Biochemist: What surface does this minibinder cover on its target, a Pseudomonas ChrR-like cupin domain-containing protein?

Target: MLSPNSATGCTLFVKLRHLDLADSQRTVVDTRNGPWFPGLMPGLSVMPLSEFDTQHTALVRWAPETRFNSHRHYSGEEIYVLEGVFEDEFGSYPAGTWMRSTHLSTHSPFSNEGCTILVKTGHLPVAESTEALA

Starting binder: GTYTVYLKDGEVYVYRDDDDDDDDKYVEVRAFDDDDDYQLILKLPKGVTVTFPDNAEVIVLNDSNF

A model of the two together, with the target as the first chain:
Amino acid sequence: MLSPNSATGCTLFVKLRHLDLADSQRTVVDTRNGPWFPGLMPGLSVMPLSEFDTQHTALVRWAPETRFNSHRHYSGEEIYVLEGVFEDEFGSYPAGTWMRSTHLSTHSPFSNEGCTILVKTGHLPVAESTEALA
Amino acid sequence: GTYTVYLKDGEVYVYRDDDDDDDDKYVEVRAFDDDDDYQLILKLPKGVTVTFPDNAEVIVLNDSNF
């Protein structure tokens, strides 16, 4: 039985599986101590969280005024905005927004205020370096 | 406050078994149906405990910004 709590409050992302007996694992990942790695563009940082099957779950932090300029974009198959505002050419998505995106549906994401998003994706969007940021 | 999250008949329920008198404490829950799984975002205020089924994957996202 997992019973997390926090003296200062916290946000939990929980996946409930009811049919996956082969991988019924209880996993608790504490993001306070996890390393952040450089992302694909300056201003992006990535914290890998977990991996199940072919899917990765990670946090991506966007520094203020960060833009991802790519003709092909994979901001993830699922995105949940945890803090700040995530933006693209179609609108602005404040904290609490959940969206599911195909790999071709978002071409120009950015964040003027900065944001932190939770993503689920087919591969981690980290730079080639494996050294963690402090 | 104490909250229990459980699955019943393929649906997610959040039950608050509390004796608290704090009217500004609550758990914000968003649930998403993705194939055979449910994905939840829960915001826990200070001092709130949530209990999950044995097969839950839980990622603790702190409110630390950096």

Structural biologist: Mainly the target's strand from C10 to K15, which binder strands 4 and 6 flank, plus T27 to T31 and an aromatic patch of F13, Y80 and W98. Nothing here is measured; every structure and binding effect is a model's prediction.

Biochemist: Say we engineer L to P at position 44, where leucine packs against target C10 and L12 and pairs backbones with C10. Predicted gain, loss or no real change?

Structural biologist: No real change. Proline keeps the L12 contact but lacks an amide hydrogen and loses the pairing, which seems dispensable. The starting design remains the running best.

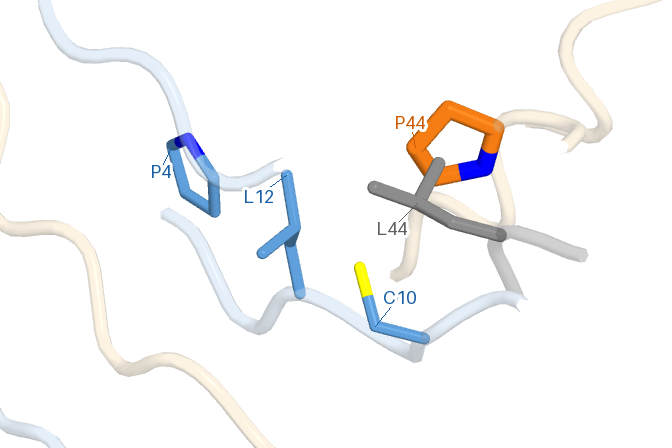
L to P at position 44 near target C10 and L12, with old side chains gray, new ones orange and target residues blue. In every panel, a dashed line is a polar contact in that particular model; the discussion ignores those that don't recur across predictions.

Biochemist: Binder R30 hydrogen-bonds to target G96's backbone, and binder V60 touches target L12. Is predicted binding preserved with R to E at position 30 and V to I at position 60?

Structural biologist: Essentially preserved. Glutamate loses the bond while isoleucine adds target V28 and D30, possibly offsetting it. Neither is kept.

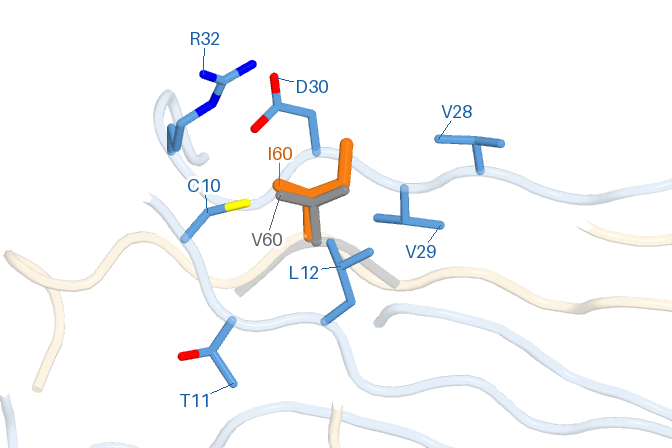
V to I at position 60 near target L12, V28 and D30.

Biochemist: Binder L42 touches target V14, and binder F66 grazes target R61. Will L to F at position 42 and F to E at position 66 strengthen predicted engagement?

Structural biologist: No, it is about as strong, though the pose is too uncertain to interpret. Both are dropped.

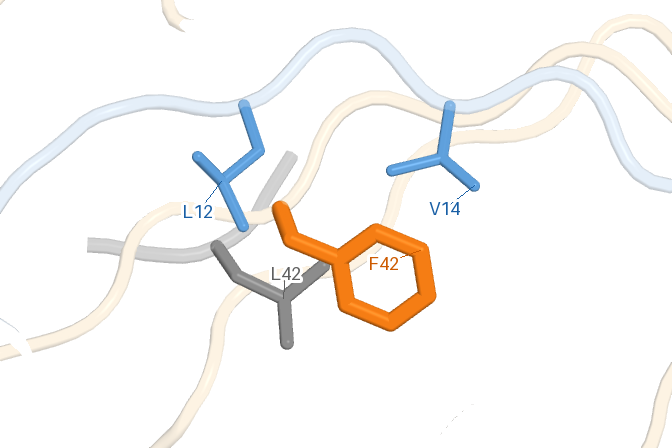
L to F at position 42 near target L12 and V14.

Biochemist: Say we try Q to V at position 39 and L to M at position 42. The glutamine touches target F13 and hydrogen-bonds to E78; the leucine touches target V14. What's predicted?

Structural biologist: A large gain, making this the running best. Valine trades the hydrogen bond for packing against target F13, K15 and W98; methionine keeps only its backbone pairing with target L12. A strand-favoring hydrophobe plausibly suits that aromatic patch, but neither substitution is isolated.

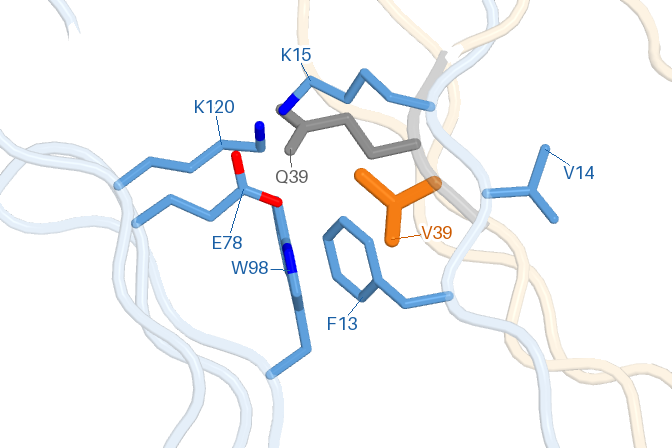
Q to V at position 39 near target F13, K15 and W98.

Biochemist: Binder V48 has no steady contact, while binder V58 packs against target L12, V14 and V28. Does predicted binding survive V to N at position 48 with V to H at position 58?

Structural biologist: No, it falls sharply, and both are discarded. The pose is unreliable, but a bulky polar ring may fit poorly among those hydrophobes.

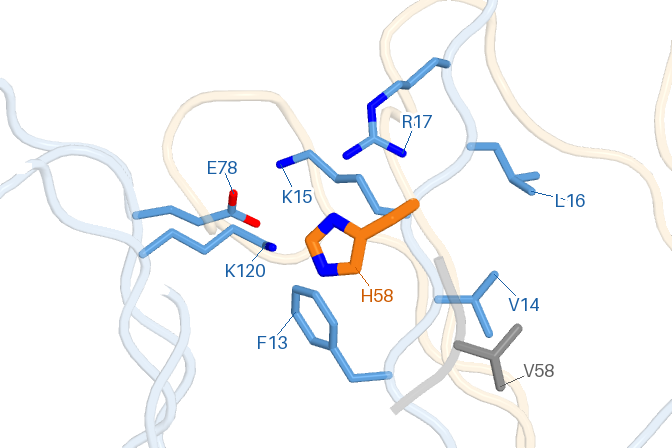
V to H at position 58, laid onto the earlier pose, near target F13, V14 and K15.

Biochemist: Binder F32 lies against target Y80 and W98, and binder V60 against target C10, L12 and D30. Will F to Y at position 32 and V to S at position 60 tighten predicted binding?

Structural biologist: No, it weakens, so neither stays. Tyrosine loses Y80, and serine retains only backbone bonds. Either loss of packing could be responsible.

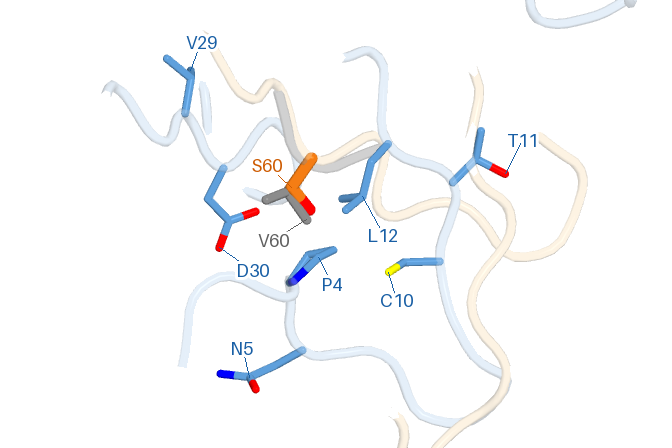
V to S at position 60 near target C10, L12 and D30.

Biochemist: Say we make A to G at position 56 and E to M at position 57. The alanine pairs with target T27; the glutamate salt-bridges target R17 and K120 and hydrogen-bonds to S50. Predicted gain or loss?

Structural biologist: A large loss; both are rejected. Backbone pairing persists, but methionine forfeits those polar partners. Basic surroundings probably favor an acid, and glycine may also loosen the loop.

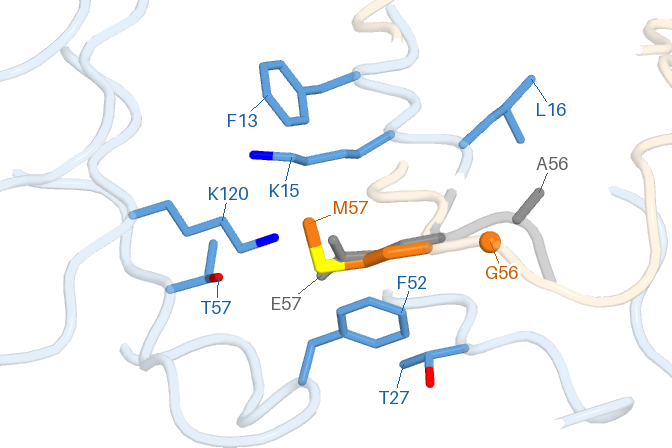
A to G at position 56 and E to M at position 57 near target K15, T27 and K120.

Biochemist: Binder V5 brushes target L16, and binder F66 rests on target L82 and E83. Is predicted binding preserved with V to E at position 5 and F to L at position 66?

Structural biologist: No, it's reduced, and neither stays. Neither new residue holds a steady contact. Lost aromatic packing could matter, as could charge in strand 1.

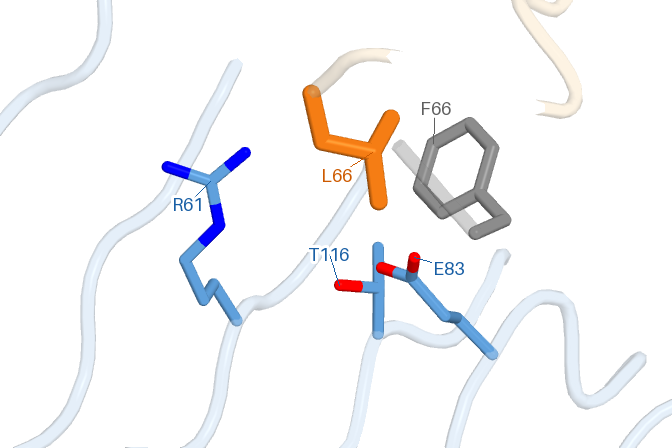
F to L at position 66 near target R61 and E83, with the old binder laid onto the new pose.

Biochemist: Binder I59 packs against target F13, L49 and L118, and binder N62 against target R32. Will I to D at position 59 and N to D at position 62 strengthen predicted engagement?

Structural biologist: No, it weakens, and the pair is dropped. Binder D62 still touches target R32. Binder D59 gains a hydrogen bond to target S50 and a salt bridge to K120, which probably cannot repay the lost hydrophobic packing.

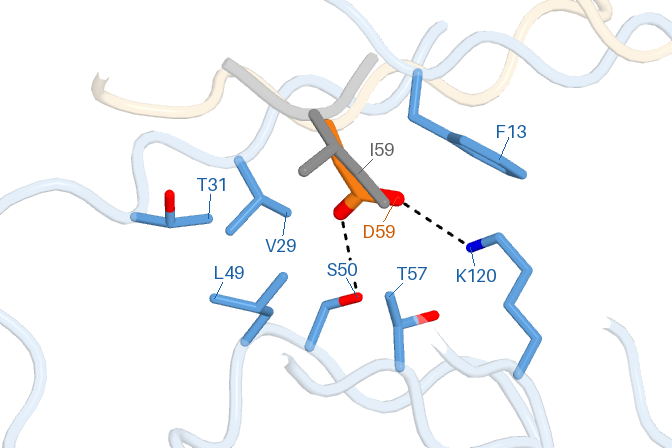
I to D at position 59 near target F13, L49, S50 and K120.

Biochemist: Say we make only N to D at position 62, against target R32. What's predicted?

Structural biologist: No real change, so it isn't adopted. The R32 contact persists, and the previous loss now points toward position 59.

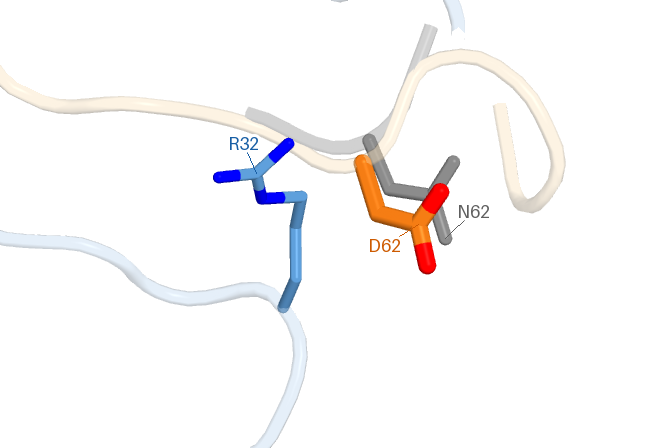
N to D at position 62 beside target R32.

Biochemist: Binder Y38 pairs backbones with target L16. Is predicted binding preserved with Y to G at position 38?

Structural biologist: Essentially, yes. Glycine keeps the pairing, so the ring seems unnecessary. The running best stands.

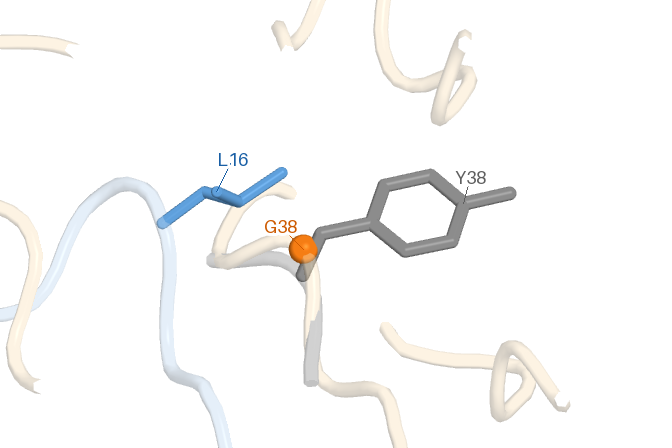
Y to G at position 38 beside target L16.

Biochemist: Binder K43 skims target C10 and T11. Will K to Y at position 43 strengthen predicted engagement?

Structural biologist: No, it is about as strong. Tyrosine is equally peripheral and isn't kept.

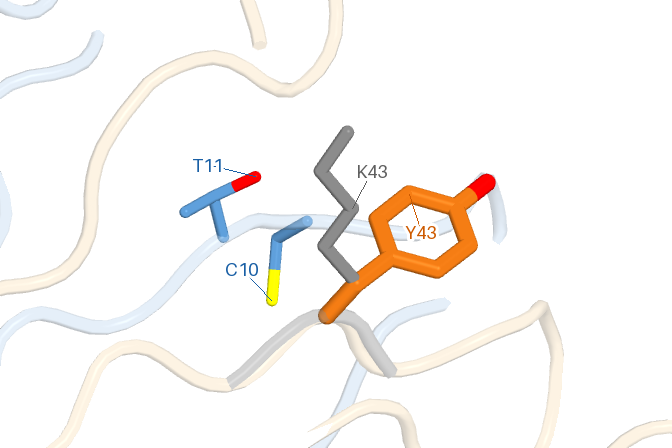
K to Y at position 43 near target C10 and T11.

Biochemist: Say we try S to H at position 64, which lacks a steady contact. Predicted gain or loss?

Structural biologist: No real change. Histidine finds no lasting partner either, so serine stays.

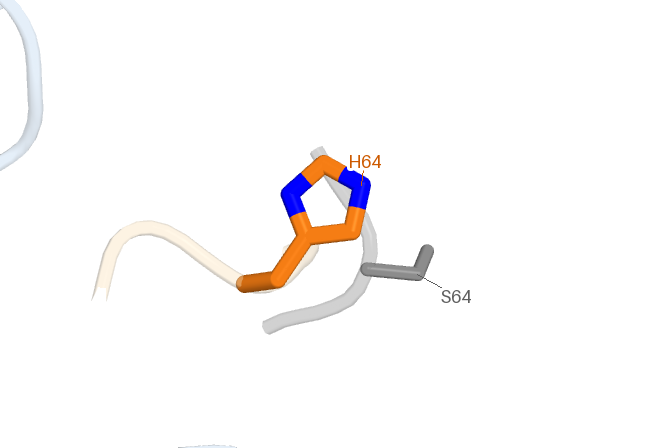
S to H at position 64, with the old binder laid onto the new pose.

Biochemist: Is predicted binding preserved with N to Q at position 62, where asparagine meets target R32?

Structural biologist: Essentially preserved, though not adopted. The longer amide still touches R32, suggesting a tolerant site.

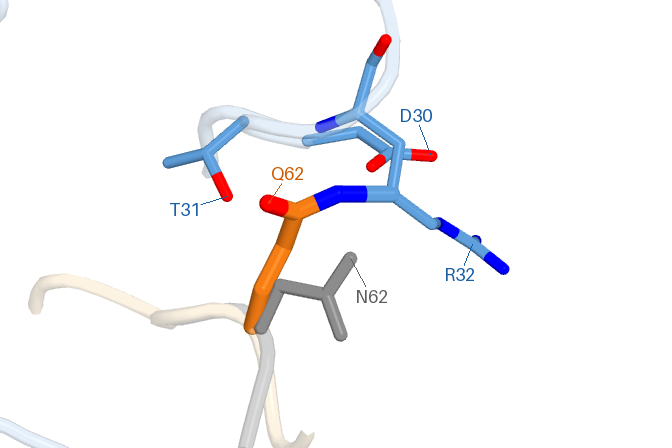
N to Q at position 62 near target D30, T31 and R32.

Biochemist: Binder P45 grazes target G9. Will P to A at position 45 tighten predicted binding?

Structural biologist: No, it is about the same. Alanine only brushes target S6 and G9, so proline remains.

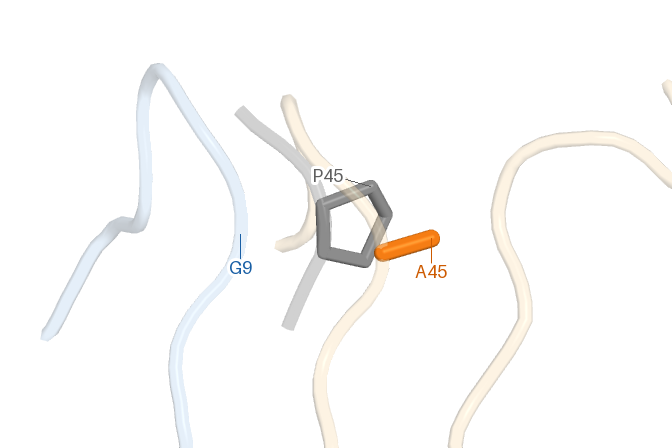
P to A at position 45 near target G9.

Biochemist: Say we combine A to V at position 31, without steady contacts, and N to D at position 62, against target R32. What's predicted?

Structural biologist: A gain, and a new running best. Valine has no steady contact either, and aspartate only grazes target T31 and R32. Since aspartate alone changed little, valine or the combination seems responsible, perhaps by stabilizing strand 3.

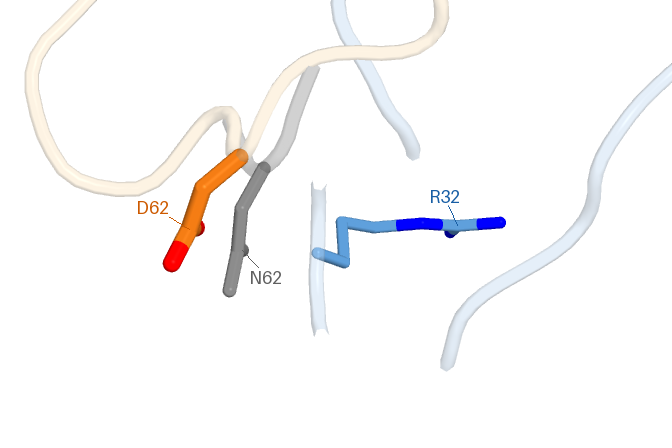
N to D at position 62 near target R32.

Biochemist: Binder D33 brushes target W98. Is predicted binding preserved with D to K at position 33?

Structural biologist: Preserved and improved, giving a new running best. Lysine also only brushes W98, so its contacts don't explain this. It may ease repulsion within the binder's aspartate-rich stretch.

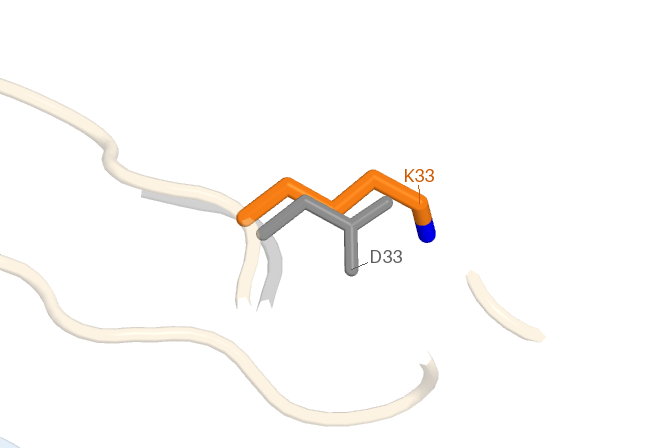
D to K at position 33, with no target residue close enough to draw.

Biochemist: Binder R30 hydrogen-bonds to target G96, and binder D36 touches target H18. Will R to E at position 30 and D to F at position 36 strengthen predicted engagement?

Structural biologist: No, it weakens, and both are dropped. Glutamate loses G96, while phenylalanine swaps packing for a backbone bond with H18. Glutamate was tolerated in an earlier pair, so phenylalanine may be the cause, but it isn't isolated.

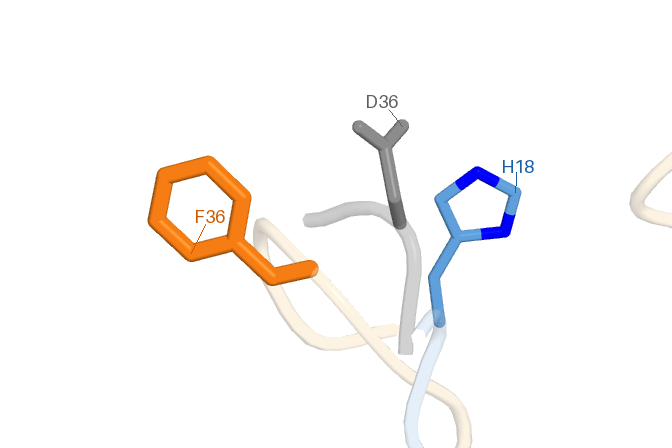
D to F at position 36 beside target H18.

Biochemist: Which design is best overall?

Structural biologist: The one carrying binder V31, K33, V39, M42 and D62, with a confident interface and far better predicted binding than the start.

Final binder: GTYTVYLKDGEVYVYRDDDDDDDDKYVEVRVFKDDDDYVLIMKLPKGVTVTFPDNAEVIVLDDSNF

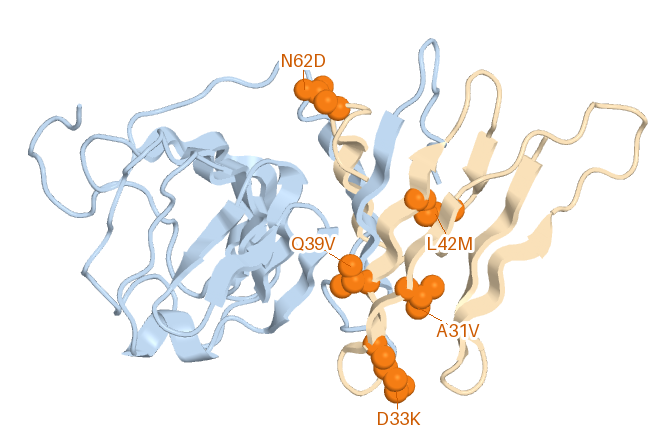
The final complex, with the target pale blue, the binder pale orange and changed side chains as orange spheres.

Biochemist: So what does this target want?

Structural biologist: The predictions favor backbone pairing by binder strands 4 and 6, backed by hydrophobic side chains. Binder F32, V39 and I41 cover the target's aromatic patch, while binder V58, I59 and V60 pack around target L12, F13 and V14. An acid at binder position 57 meets target R17 and K120. Away from close contact, lysine at 33 is favored, and probably valine at 31; binder positions 38, 43, 45, 62 and 64 appear tolerant. Avoid polar replacements at binder positions 58 to 60 or losing the acid at 57, though that evidence comes from paired substitutions.